# Shaping a minibinder for a TlpA disulfide reductase

A loop tryptophan, just ahead of two closely spaced cysteines, marks the site on our target, a TlpA disulfide reductase family protein from Nocardioides.

Target: MRVLPDLSLRCLTSQEEVRLRDLGGRAMVVNLWATWCGPCRAEMPMLQAAHDDLGGQVAFLGVGTKDPSTVAGPFLEEVGVRYPQVVDPAAELLRATQVPGLPVTLFLAPDGEIVDQHIGRLDRDTLDELVAKILEDAASRH

Starting 74-residue minibinder: MDIYDEIYELLEELSDEYVAMYIGSKKYYDDDDDSKLYYATLEDKNGYSFIAFFSDDKEELLQAMYNFIEKLKQ

The structures and binding effects described here all come from computation, and none is an experimental result.

Initially, the binder's third strand forms backbone hydrogen bonds with target Leu102 and Arg121. Mutations always refer to the binder, and each variant is compared with the working design, the best so far.

## Thr41→Phe, Phe54→Tyr, Phe68→Asn

Q: What comes of enlarging two strand residues and making a helix residue polar?

A: The combination is expected to hurt. Beforehand, Phe54 rests against target Trp36, Lys66 and Leu94, Phe68 meets target Ile119, and Thr41 grazes target Pro39. The variant has no reliable placement, leaving the cause unresolved.

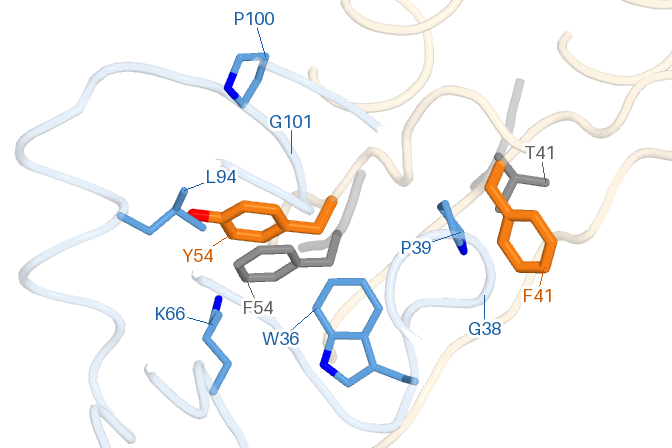
Phe54→Tyr and Thr41→Phe near target Trp36 and Pro39, with old side chains gray, new ones orange and target residues blue. Only one of the repeated predictions is pictured each time, with dashes for its possible hydrogen bonds; the text goes by what most predictions agree on, which may be fewer bonds.

## Glu6→Lys

Q: Does reversing a charge in the first helix matter?

A: It is predicted to be harmless, but is not kept. Neither side chain steadily touches the target.

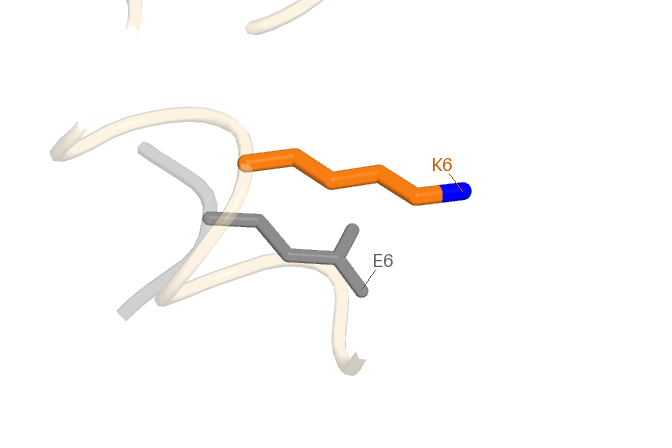
Glu6→Lys, with no target residue close enough to draw.

## Tyr29→Phe, Phe54→Val, Ala64→Tyr

Q: What if a loop loses a hydroxyl, a strand residue shrinks and a helix residue grows?

A: Binding is predicted to weaken. In the working design, Tyr29 contacts target Val71 and Ala64 brushes target Pro100. Valine may cover target Trp36 less well than Phe54 does, but without a dependable model of the complex, no single mutation can be blamed.

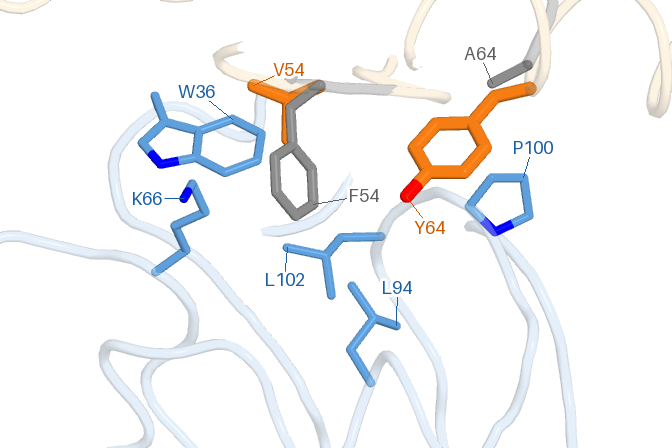
Phe54→Val and Ala64→Tyr, overlaid on the earlier pose, near target Trp36 and Pro100.

## Ser49→Pro

Q: How does proline fare in the loop before the third strand?

A: It is expected to help, and joins the working design. Serine touches only target Pro39, whereas proline also meets Gly38 and hydrogen-bonds through its backbone to Arg121. Binder Asp44 gains a salt bridge to that arginine as binder Tyr48 loses its packing there. Proline restricts backbone motion and may hold the loop in a suitable shape.

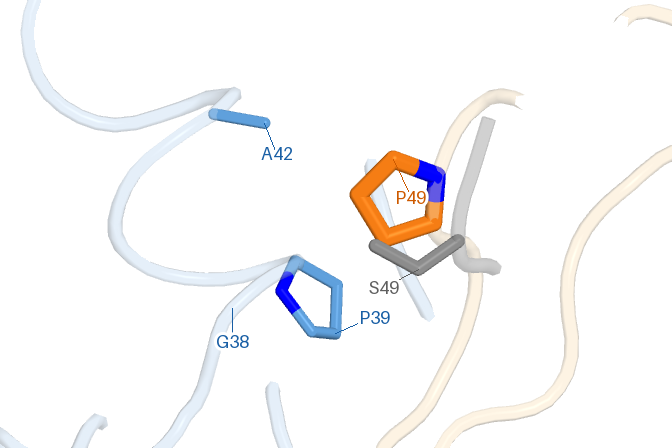
Ser49→Pro beside target Gly38, Pro39 and Ala42.

## Phe50→Ala, Ala52→Gln, Ala64→Leu

Q: What follows from redistributing bulk across the third strand and second helix?

A: The set is predicted to be damaging. Phe50 and Ala52 make the backbone bonds to target Arg121 and Leu102, while Ala64 skims target Pro100. Glutamine might crowd target Cys37 and Pro39, where alanine fits, although the variant's placement is too uncertain to tell.

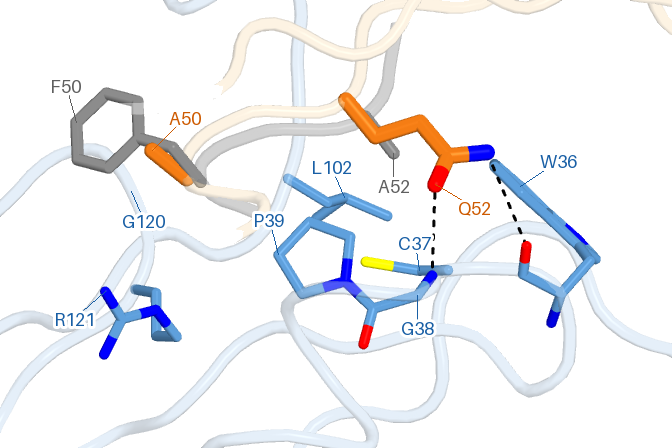
Ala52→Gln and Phe50→Ala near target Cys37, Pro39, Leu102 and Arg121.

## Lys26→Ile, Tyr28→Met, Tyr48→Lys

Q: Suppose a first-strand lysine and two loop tyrosines are replaced?

A: Together these mutations are predicted to strengthen binding, and all carry forward. Flexible Met28 settles against target Asp67 and Pro68, a loop that tyrosine only grazes, and binder Leu37 gains target Lys66. Ile26 gives up lysine's contact with target Trp36, while position 48 stays at the fringe of target Arg121. The closer fit along the loop may explain the gain.

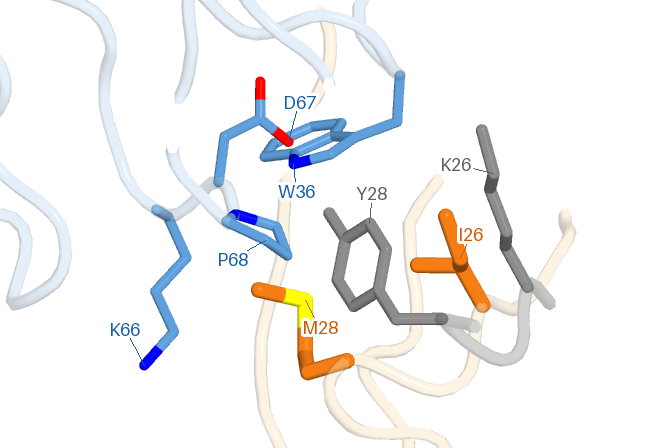
Tyr28→Met and Lys26→Ile near target Trp36, Lys66, Asp67 and Pro68.

## Ala20→Lys, Asp30→Glu, Glu43→Phe

Q: What happens when two strand mutations make the binder less negative and a loop acid lengthens?

A: The trio is predicted to be advantageous and is kept. None of these positions holds a target contact before or after, and binder Phe68 loses target Ile119, so the contacts do not explain the result.

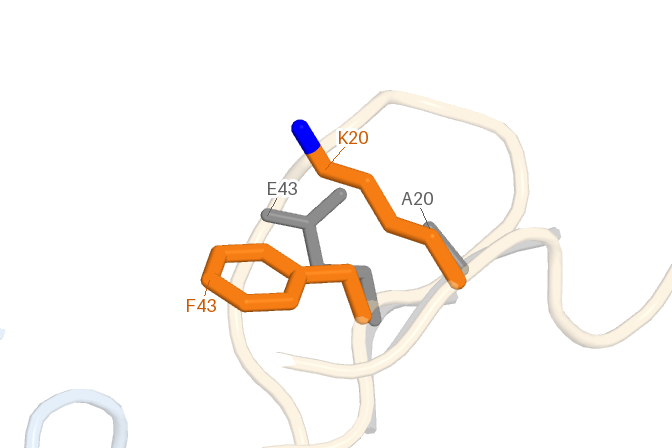
Ala20→Lys and Glu43→Phe, with no target residue in drawing range.

## Pro49→Lys

Q: How does lysine compare with the loop proline?

A: This swap is expected to hurt. Lysine still lies against target Gly38 and Pro39, but target Arg121 loses both its bond to this backbone and its salt bridge with binder Asp44. A looser loop or repulsion between positive charges could be responsible.

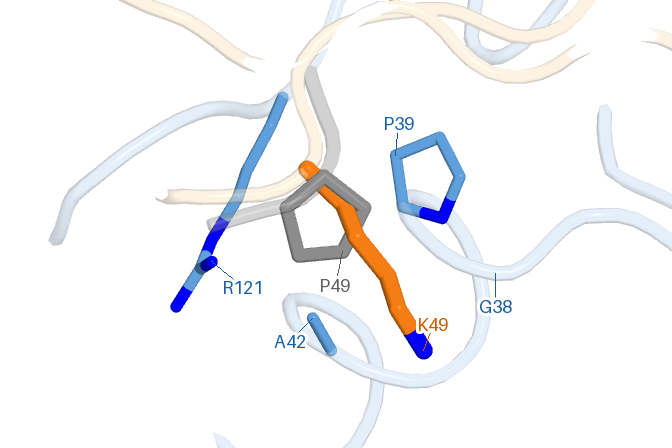
Pro49→Lys near target Gly38, Pro39 and Arg121.

## Lys27→Ala, Met28→Gln, Tyr39→Arg

Q: What if a lysine is trimmed and two other residues become more polar?

A: Weaker binding is predicted. Gln28 loses methionine's hold on target Lys66, Asp67 and Pro68, and binder positions 26 and 27 also part from that proline. Arg39, like tyrosine, contacts target Trp36. Lost packing along the target loop plausibly outweighs new contacts by binder Phe54 and Ala64.

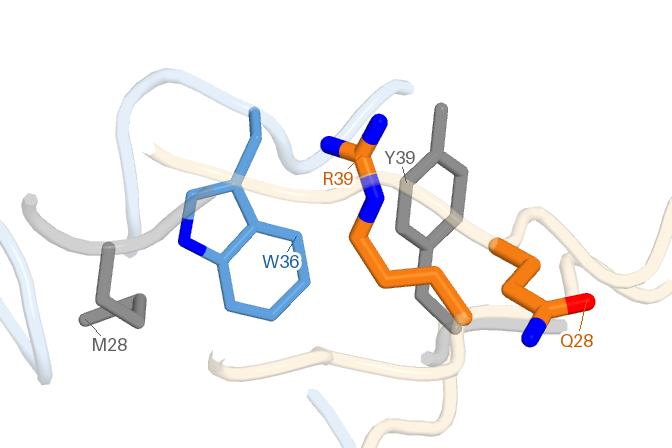
Met28→Gln and Tyr39→Arg near target Trp36, with the old binder overlaid on the new pose.

## Val19→Ser

Q: Does a small polar residue in the first strand change anything?

A: Serine is predicted to be helpful, and it stays. Neither residue has a steady target contact, so the effect seems indirect. Binder Tyr29, Phe54 and Ala64 gain target Trp36, Gly101 and Pro100, respectively, while binder Ile26 and Met28 slip away from target Pro68.

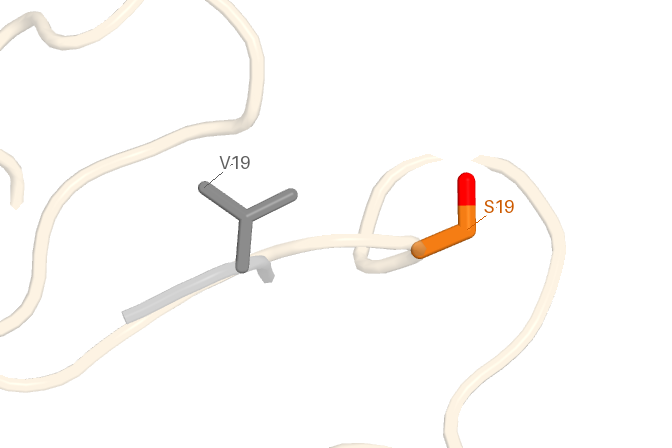
Val19→Ser, with the old binder overlaid on the new pose and no target residue nearby.

## Tyr4→Glu, Leu61→Val, Ile69→Leu

Q: How do three mutations in the helices play out?

A: They are expected to help and enter the working design. None engages the target directly. Binder Ile26 regains target Trp36 and Met28 regains target Asp67 and Pro68, but binder Tyr29, Ile51 and Phe68 each lose a contact. This exchange offers no clear explanation.

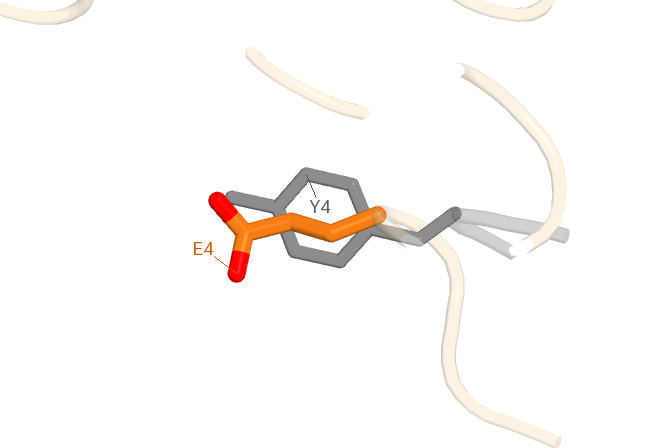
Tyr4→Glu, with no target residue near enough to show.

## Tyr39→Phe, Pro49→Gly, Phe54→Trp

Q: What do two aromatic swaps and a loop glycine bring?

A: The predicted effect is harmful. Gly49 keeps the backbone bond to target Arg121 but sheds proline's packing against Gly38 and Pro39. The larger Trp54 trades target Gly101 and Leu102 for packing against Pro100, while Phe39 retains target Trp36. Either the missing proline ring or the extra bulk could contribute.

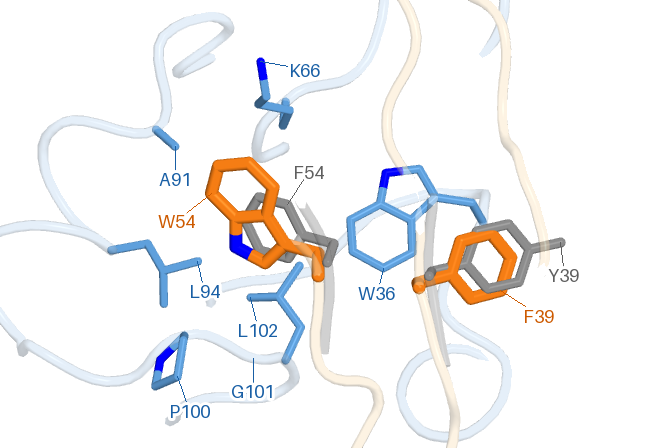
Phe54→Trp and Tyr39→Phe near target Trp36, Lys66, Leu94 and Pro100.

## Met28→Gln, Tyr39→Met, Ile51→Leu

Q: How does glutamine at position 28 fare alongside two different strand mutations?

A: This variant is predicted to weaken binding. Leu51 adds target Gly101, Leu102 and Ile119 to isoleucine's contact with Gly120, and Met39 keeps target Trp36. However, Gln28 again lets go of the target loop. Both glutamine variants also replace Tyr39, so the value of Met28 remains an inference.

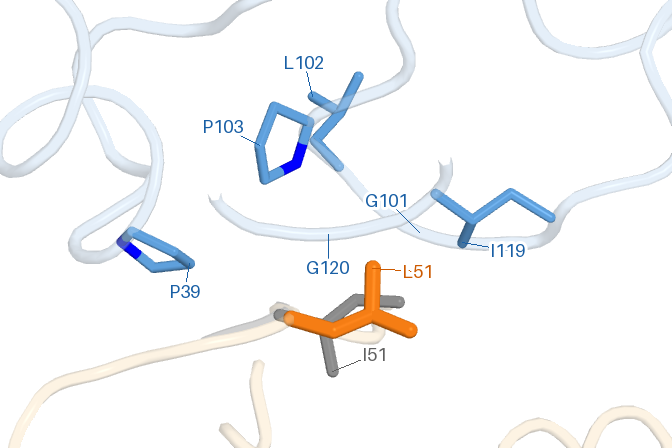
Ile51→Leu near target Gly101, Leu102, Ile119 and Gly120.

## Ile26→Leu, Asp44→Gln, Ala52→Gly

Q: Suppose the strands lose a charge and a methyl group, and an isoleucine becomes leucine?

A: The set is expected to hurt badly. Neutral Gln44 replaces the salt bridge to target Arg121 with a hydrogen bond. Gly52 keeps its backbone bond to target Leu102 but has no methyl to rest on target Pro39. Leu26 still meets target Trp36, though binder Tyr39 no longer does. Several losses probably add up.

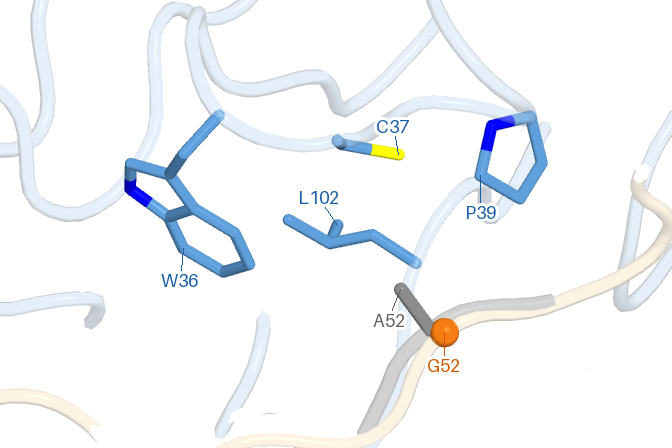
Ala52→Gly near target Trp36, Cys37, Pro39 and Leu102.

## Lys48→Glu, Phe50→Leu, Ala52→Asn

Q: What about a loop charge reversal with two third-strand mutations?

A: These are predicted to be highly damaging. Glu48 loses the backbone bond that Lys48 by now makes to target Arg121, and Leu50 keeps that arginine but loses target Gly120. Asn52 retains alanine's contacts and adds target Cys37, yet burying a polar amide there may be costly.

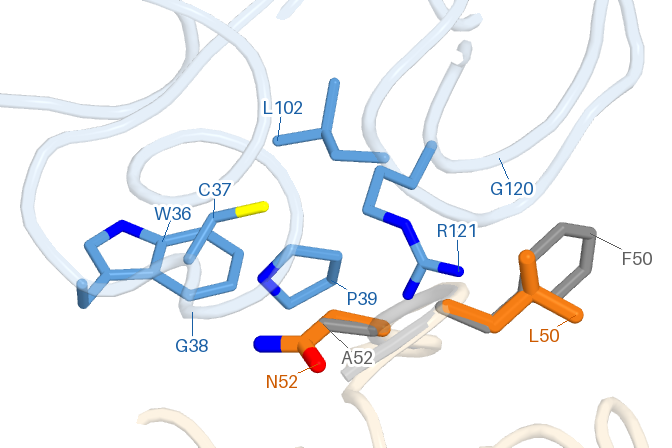
Ala52→Asn and Phe50→Leu near target Cys37, Pro39, Gly120 and Arg121.

## Asp34→Ile

Q: What if an acidic loop residue turns hydrophobic?

A: Isoleucine is predicted to be tolerated, with no clear gain, so Asp34 remains. Neither has a lasting target contact, though binder Met28 loses target Asp67.

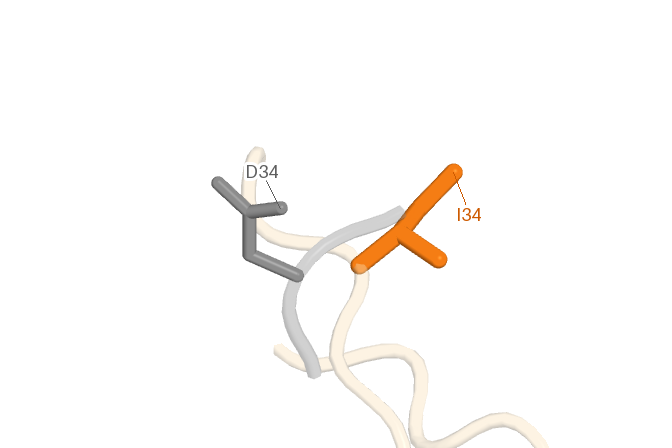
Asp34→Ile, with the old binder overlaid on the new pose and no target residue in range.

## Lys36→Ile

Q: And if a second-strand lysine turns hydrophobic?

A: Predicted binding is about the same, and the working design stands. The position makes no stable target contact either way, and a new contact between binder Glu30 and target Pro68 brings no evident benefit.

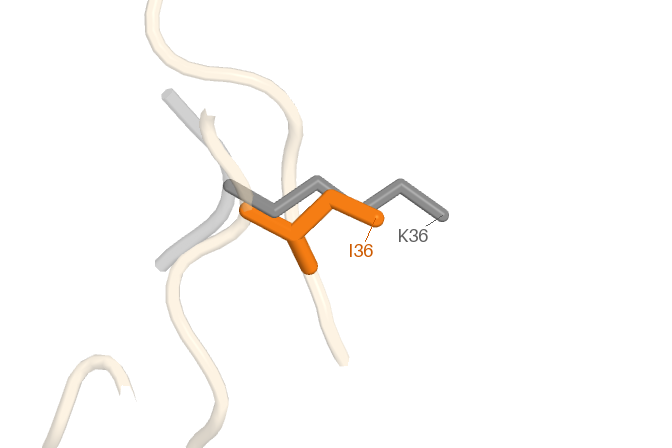
Lys36→Ile, with no target residue close enough to appear.

## What this target wants

The best design is predicted to bind far better than the start. It carries Tyr4→Glu, Val19→Ser, Ala20→Lys, Lys26→Ile, Tyr28→Met, Asp30→Glu, Glu43→Phe, Tyr48→Lys, Ser49→Pro, Leu61→Val and Ile69→Leu.

Final sequence: MDIEDEIYELLEELSDEYSKMYIGSIKMYEDDDDSKLYYATLFDKNGKPFIAFFSDDKEEVLQAMYNFLEKLKQ

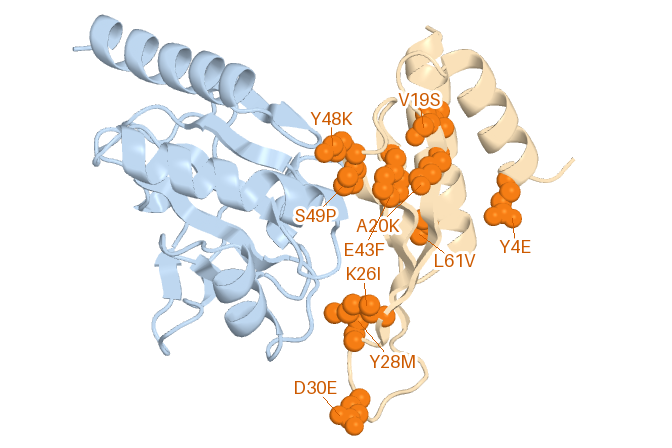
The final complex, with the target pale blue, the binder pale orange and side chains that differ from the start as orange spheres.

The predictions favor a binder strand whose backbone pairs with target Arg121, Leu102 and Pro100 through positions 50, 52 and 54. Its preferred side chains are Phe50 over target Gly120 and Arg121, small Ala52 against target Pro39, and Phe54 among target Trp36, Lys66 and Leu94. Every variant replacing these fares worse, although always with other mutations present.

Around that strand, the models favor rigid Pro49 against target Gly38 and Pro39, and acidic Asp44 paired with target Arg121. Binder Ile26, Leu37 and Tyr39 offer hydrophobic surface to target Trp36, while Met28 lies along the target loop from Lys66 to Pro68.

The predictions argue most directly against lysine at binder position 49. From combined mutations, they also discourage glycine or amides at 52, glutamine at 28 and removing the charge at 44. Positions outside the interface deserve attention too, since several predicted gains arise there.